The target is a PilT domain protein from Rhodopseudomonas. Its site is a mostly helical surface with adjoining loops, where aliphatic side chains lie among many acidic ones.

Target sequence: MTTFVDTNIIGYLIDPEEEMHDWAKRAVEERRQHGPLVICDIVYSEFSVTMSDVRETNEIVTELALERLPFSDEVLFRAGQAFKAYKRRGGTKTNVLADHLIGAQAEVEGAPLLTNNARDYRSSFPNVTIIAPPPKQATA

Starting nanobody: QVQLVESGGALVQPGGSLRLSCAASGFTKGLGYPRWYRQAPGKEREWVAGMVVALDTTSYEDSVKGRFTISRDDARNTVYLQMNSLKPEDTAVYYCNVRQKNSYWGQGTQVTVSS

In silico complex, binder last:
């Protein structure tokens, strides 16, 4: 079973200082036993922000054993519709959000999404299985 | 403050071995994604080896596979590059890099492979 991974999970895995590091490590280890971990192109793009070049970015994708799946027209259309509904709910952004594309791909592929924040996806994608950390109990 | 200090660079004959060290300070929870790069004169800096500590995986540039080994000592916050069967084309300044939320670089250590 494929599992889609959002951008923040990658950051948590490579940085032991992140509060969610241990959770992300365990979640990734568990999901890898069920099938491939997959990122879409927008996750690659967001992850690449801190990279020096394409070669470095590709090596990290390889080292994390992440596979790539490009967007289909069905995914792209669904993301546009998610943005439309977001605007109807009073959303203030003026363009399709990365979360719309990420959630649409998980929905169209019928696969769970590993993310740090279920809230970003539940309104637009209620039928996507979300694997997320438990809510925080206290502030620091 | 975060600091990376490489050591162990030397002049060595072809076929010889050398072990580089990268001592890291300022990383309170250890190293997440240590890597080695190198830069020969007149060339761009290139990736040599990397380790994803959380997954306990290593990877290597094709030209060094089987000859170089990245490893770590968590108690000392130190990363190593064991270089065996050295060739003249391995001559370069070798840099330690740790990538987490930010990217941190050392100053480099010179490795020269020559008869």
């Amino acid at each position: 079973m494929t599992t889609f991974v959002d951008t923040n999970i990658i950051g948590y895995l490579i940085d032991p200082e992140e509060e969610m590091h241990d959770w992300a490590k365990r979640a990734v280890e568990e999901r890898r036993q069920h099938g491939p971990l997959v990122i879409c192109d927008i996750v690659y793009s967001e992850f690449s922000v801190t990279m020096s070049d394409v070669r470095e970015t590709n090596e990290i994708v390889t080292e994390l054993a992440l596979e790539r799946l490009p967007f289909s027209d069905e995914v792209l259309f669904r993301a546009g519709q998610a943005f439309k509904a977001y605007k109807r709910r009073g959303g203030t952004k003026t363009n399709v959000l990365a979360d719309h594309l990420i959630g649409a791909q998980a929905e169209v592929e019928g696969a769970p999404l590993l993310t740090n924040n279920a809230r970003d996806y539940r309104s637009s994608f209620p039928n996507v299985t979300i694997i997320a950390p438990p809510p925080k109990q206290a502030t620091a | 403050q975060v600091q990376l200090v490489e050591s162990g660079g030397a002049l060595v004959q072809p076929g010889g071995s050398l072990r580089l060290s990268c001592a890291a300070s300022g990383f309170t929870k250890g190293l997440g994604y240590p890597r080695w790069y190198r830069q020969a004169p007149g060339k761009e800096r290139e990736w040599v080896a990397g380790m994803v500590v959380a997954l306990d995986t290593t990877s290597y540039e094709d030209s060094v596979k089987g000859r170089f080994t990245i490893s770590r000592d968590d108690a000392r916050n130190t990363v190593y590059l064991q270089m065996n069967s050295l060739k003249p084309e391995d001559t370069a300044v070798y840099y330690c890099n740790v990538r987490q939320k930010n990217s941190y670089w050392g100053q480099g250590t010179q490795v020269t492979v020559s008869s």

All structures and outcomes here are computed, so each change in binding is a prediction rather than a measurement. Numbering is sequential along each chain and follows no antibody scheme. Every edit is made to the nanobody, and each mutant is built from and compared with the incumbent, the best design so far.

### Mutant 1: N102G

Asn102, in CDR3, has no lasting contact with the target. With glycine there the modelled interface improves, and this mutant becomes the incumbent.

Gly102 makes no lasting contact either, but others shift. The binder's Arg35 gains packing against target Ile60, and its Lys101 trades a backbone hydrogen bond to target Asp15 for a salt bridge. Its Lys29 loses a backbone hydrogen bond to target Glu17, and its Arg99 stops packing against target Thr50. Glycine's flexibility may let the loop settle differently.

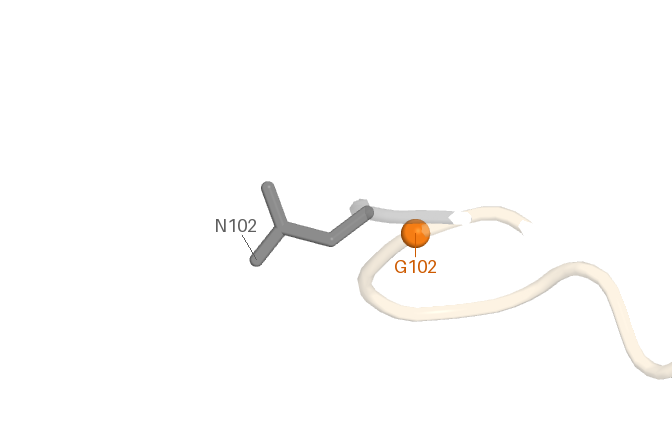
The N102G edit, with no target residue near enough to draw; close-ups show old side chains in gray, new ones in orange and target residues in blue. Only one of the repeated predictions is pictured each time, with dashes for its possible hydrogen bonds; the text goes by what most predictions agree on, which may be fewer bonds.

### Mutant 2: F27Y, G30V, R99E

In CDR1, Phe27 and Gly30 only graze target Glu17 and Pro16, respectively. Arg99, in CDR3, hydrogen-bonds to the target's Thr50, lies against its Met51 and Ile60, and forms a salt bridge with its Glu56.

The modelled interface deteriorates sharply, leaving no reliable binding pose. Placing a carboxylate beside target Glu56 is a plausible cause, though the three edits cannot be separated.

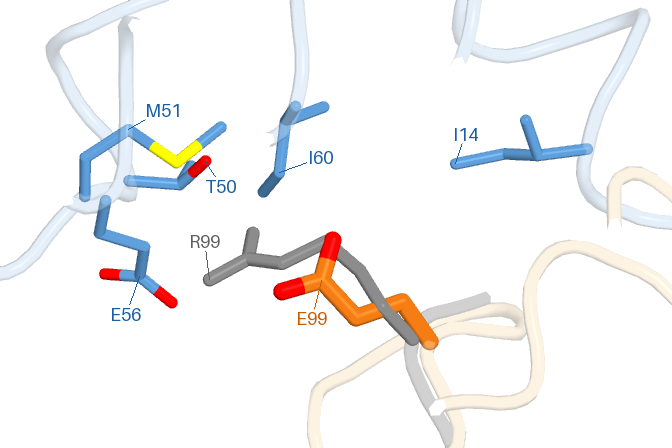
R99E laid onto the earlier design's pose, with target Ile14, Thr50, Met51, Glu56 and Ile60.

### Mutant 3: K29L, G32R, Y33M

All three positions are in CDR1. Lys29 rests against target Pro16 and Glu17, Gly32 skims target Ile14 and Pro16, and Tyr33 covers target Ile14, Ile60 and Glu63, hydrogen-bonding to the last.

Together the edits make the modelled interface deteriorate severely, and no dependable pose emerges. Losing the aromatic ring or crowding the glycine's space could each contribute.

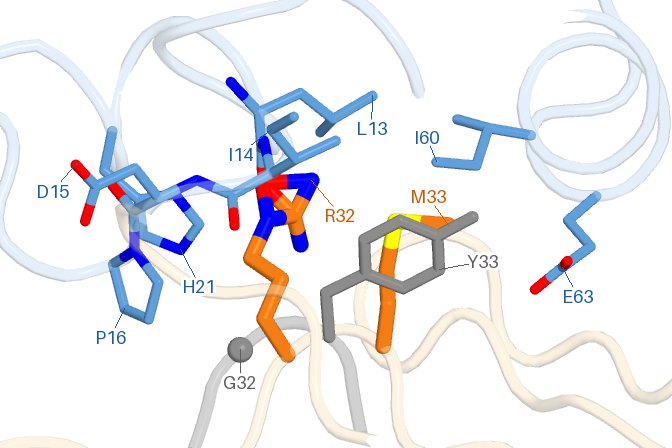
Y33M and G32R, with target residues including Ile14, Pro16, Ile60 and Glu63.

### Mutant 4: T28A

Thr28, in CDR1, hydrogen-bonds to target Glu17 through both backbone and side chain. The modelled interface is essentially unchanged by alanine, so the incumbent stays. Ala28 retains the backbone bond, which suggests that the hydroxyl adds little.

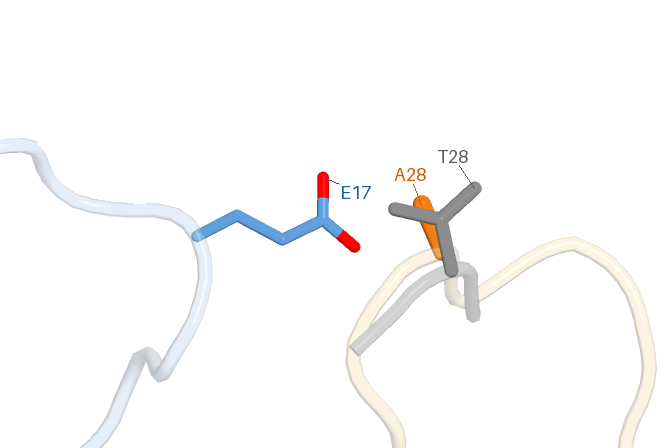
T28A beside target Glu17.

### Mutant 5: R99L

This edit changes only Arg99, with its hydrogen bonds to target Thr50, salt bridge to target Glu56 and packing against target Met51 and Ile60. The modelled interface deteriorates, and arginine is kept.

Leu99 nestles against target Ile14, Met51 and Ile60 but makes none of the polar contacts. Hydrophobic packing apparently cannot make up for them.

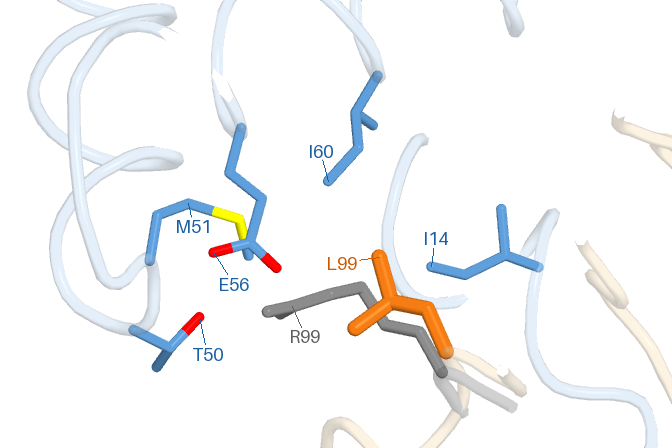
R99L among target Ile14, Thr50, Met51, Glu56 and Ile60.

### Mutant 6: K101R

In the incumbent, CDR3's Lys101 forms salt bridges with target Asp15 and Glu17 and leans on the latter. Arginine leaves the modelled interface about level and is not adopted. It pairs with target Asp15 and Glu18, so this acidic loop seems to accept either cation.

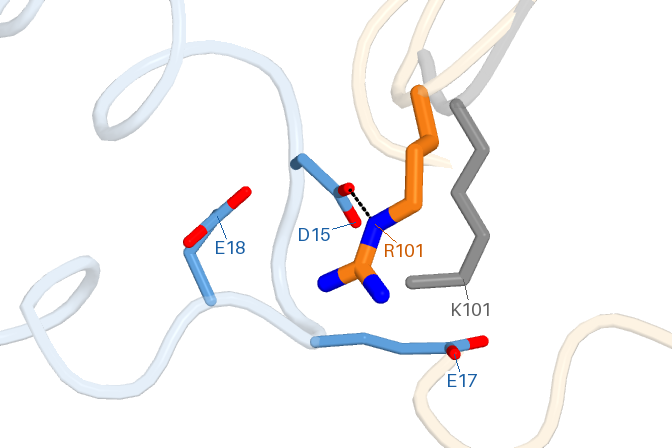
K101R with target Asp15, Glu17 and Glu18.

### Mutant 7: Y33F

The binder's Tyr33 sits against target Ile14, Ile60 and Glu63, and this edit removes the hydroxyl that bonds to that glutamate. The modelled interface improves, and Y33F is carried forward.

Phe33 keeps all three packing partners and adds target Leu64. A plain ring probably suits this largely aliphatic patch better, since a hydroxyl's hydrogen bond may not repay the cost of taking it out of water.

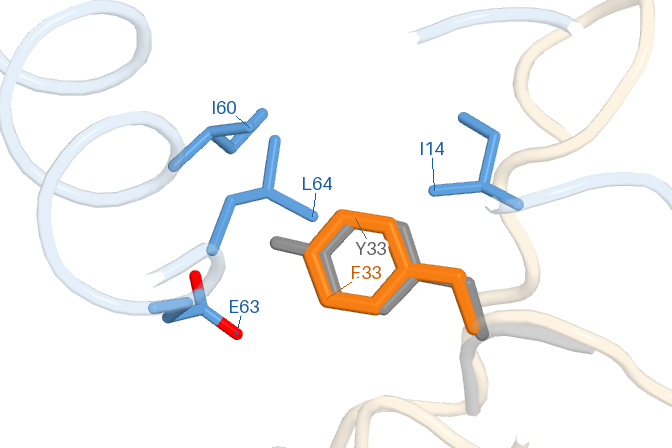
Y33F against target Ile14, Ile60, Glu63 and Leu64.

### Mutant 8: K101H

The binder's Lys101 now makes its salt bridges with target Asp15 and Glu18. With histidine, the modelled interface holds steady and the incumbent stands.

His101 has only a backbone hydrogen bond to target Asp15. The salt bridges here therefore look dispensable, perhaps because water competes for the charges.

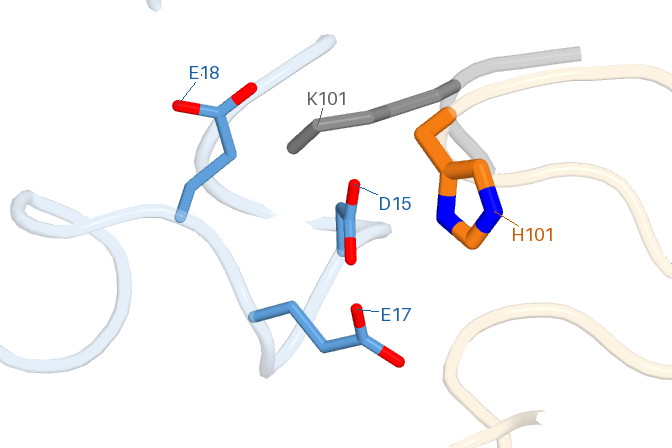
K101H near target Asp15, Glu17 and Glu18.

### Mutant 9: G50M

Gly50, in CDR2, makes only glancing contact with target Glu63. On changing it to methionine, the modelled interface deteriorates drastically, and the nanobody can no longer be placed with confidence. There is probably no room for a long side chain, which could collide with the target or disturb neighbouring binder residues.

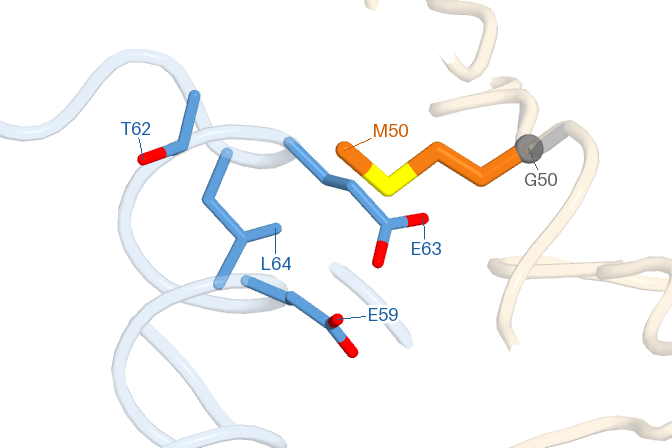
G50M laid onto the earlier design's pose, with target Glu59, Thr62, Glu63 and Leu64.

### Mutant 10: R35V

CDR1's Arg35 lies against target Ile60 and forms a salt bridge with target Glu63. The modelled interface deteriorates with valine, so the edit is dropped.

Val35 has no persistent target contact, although the binder's framework Trp47 picks up packing against target Glu59. Valine is likely too short and too nonpolar to partner target Glu63.

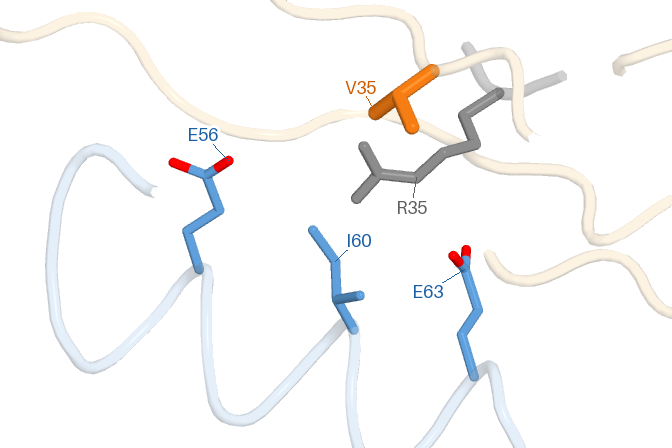
R35V with target Glu56, Ile60 and Glu63.

### Mutant 11: A54Q, T57D, R99Q

In CDR2, Ala54 touches target Leu13 and Lys25, while Thr57 just brushes target Arg32. The binder's Arg99 still engages target Thr50, Met51, Glu56 and Ile60.

A large deterioration of the modelled interface follows, with no trustworthy pose. Losing arginine's charge would fit the R99L result, but extra bulk at 54 or a new acid at 57 may also matter.

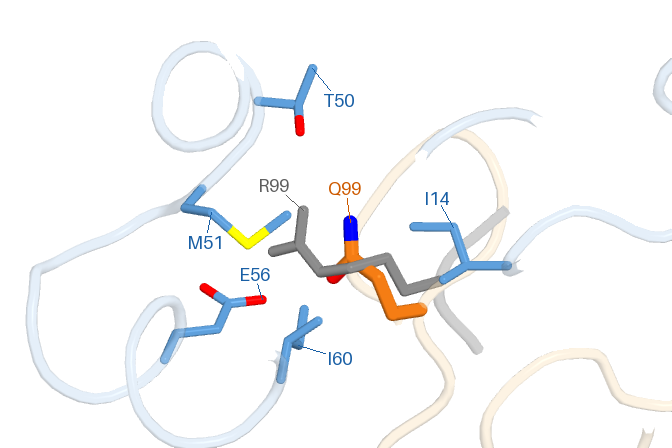
R99Q with target Ile14, Thr50, Met51, Glu56 and Ile60.

### Mutant 12: T28S, R35H, S103K

The binder's Thr28 bonds through its backbone to target Glu17, and its Arg35 contacts target Ile60 and Glu63. Ser103, in CDR3, has no regular partner on the target. The modelled interface improves, and all three edits enter the incumbent.

Ser28 keeps the backbone bond, and His35 hydrogen-bonds to target Glu63. Lys103 gains a hydrogen bond to the backbone of target Thr50 and a salt bridge with target Glu56. Meanwhile the binder's Arg99 releases target Thr50 and Met51 and settles against Glu56. A second cation at that glutamate is an appealing explanation, but no single edit can be credited.

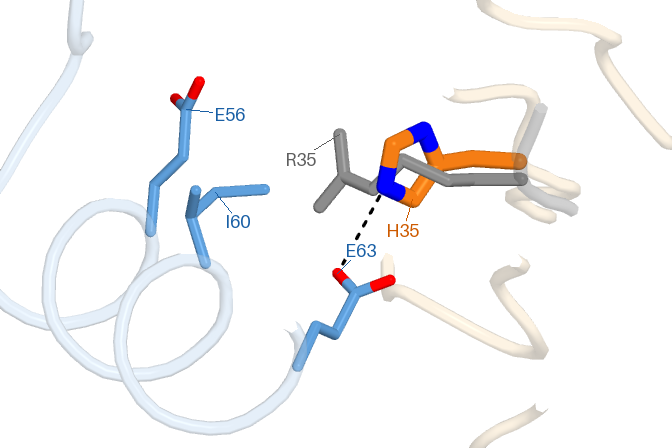
R35H with target Glu56, Ile60 and Glu63.

### Mutant 13: F33Y

This edit returns the hydroxyl to the binder's Phe33, which contacts target Ile14, Ile60, Glu63 and Leu64. The modelled interface deteriorates, and phenylalanine stays.

Tyr33 regains the hydrogen bond to target Glu63 but loses Leu64. The binder's Val52 also gains packing against target Glu63, while its Lys101 loses packing against target Asp15. The preference for phenylalanine now holds in two backgrounds, supporting the idea that this patch favors a nonpolar ring.

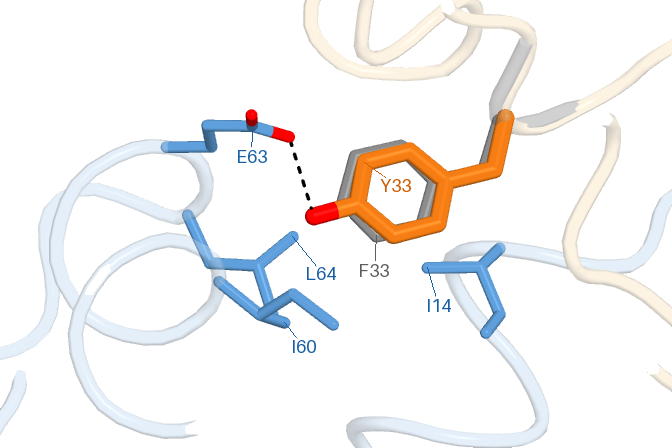
F33Y against target Ile14, Ile60, Glu63 and Leu64.

### Mutant 14: S59N

Ser59, in CDR2, hardly reaches target Glu63. Asparagine makes no appreciable difference to the modelled interface and is not retained. Asn59 does rest against that glutamate, while the binder's Lys101 loses its packing with target Asp15. These changes may cancel, or both may be minor.

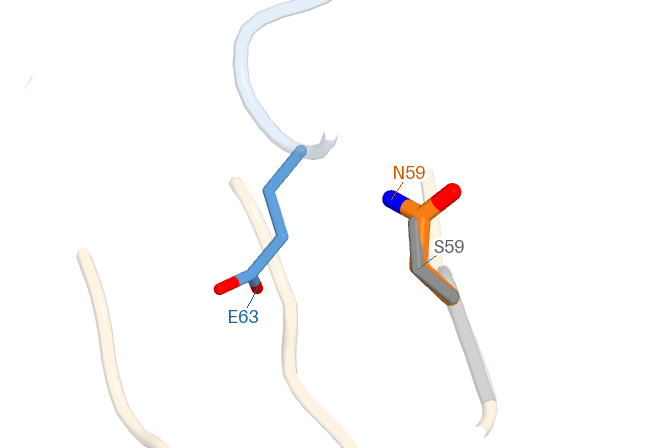
S59N beside target Glu63.

### Mutant 15: G32K, F33Y, G50H

The binder's Gly32 lightly touches target Ile14 and Pro16, its Phe33 covers target Ile14, Ile60, Glu63 and Leu64, and its Gly50 grazes target Glu63.

Here the modelled interface deteriorates greatly, without a convincing pose. Tyrosine alone does less damage, so enlarging one or both glycines probably adds to the loss.

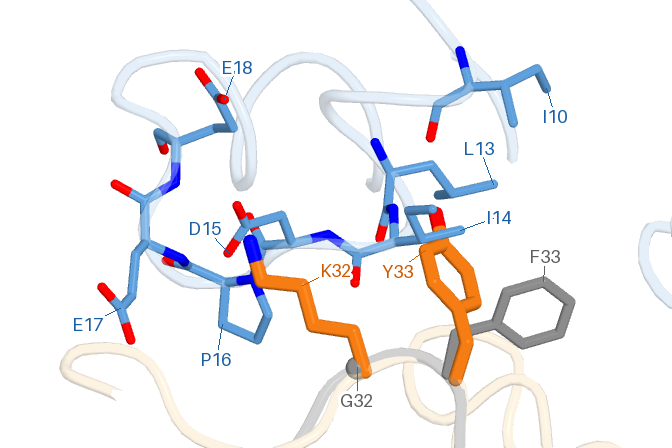
F33Y and G32K laid onto the earlier design's pose, with target Ile10 and Leu13 through Glu18.

### The resulting design

The best design is mutant 12, which carries T28S, Y33F, R35H, N102G and S103K. Its modelled interface is greatly improved over the start and is predicted with confidence.

Final nanobody: QVQLVESGGALVQPGGSLRLSCAASGFSKGLGFPHWYRQAPGKEREWVAGMVVALDTTSYEDSVKGRFTISRDDARNTVYLQMNSLKPEDTAVYYCNVRQKGKYWGQGTQVTVSS

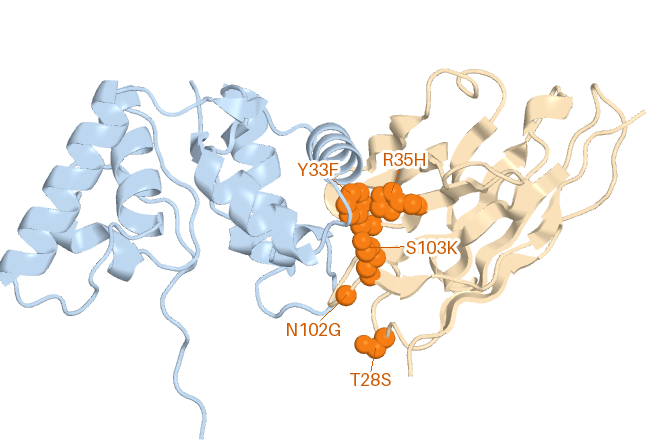
The whole final complex, with the target in pale blue, the binder in pale orange and side chains that differ from the start as orange spheres.

The predictions favor a nonpolar aromatic ring at binder position 33, over target Ile14, Ile60 and Leu64, with polar partners for the nearby acids. That means arginine at 99 for target Glu56 and a hydrogen-bond donor such as histidine or arginine at 35 for target Glu63. Glycine is favored at 102, as is lysine at 103, though the latter is tested only in combination. The binder's Trp47, Val52, Leu55 and Gln100 also make contacts but are never varied, while positions 28, 59 and 101 tolerate the substitutions tried.

The same predictions argue against tyrosine at 33, a short hydrophobic residue at 35, removing the positive charge at 99, and adding bulk at 50. Large side chains at 32 are also suspect, although that evidence comes only from combined edits.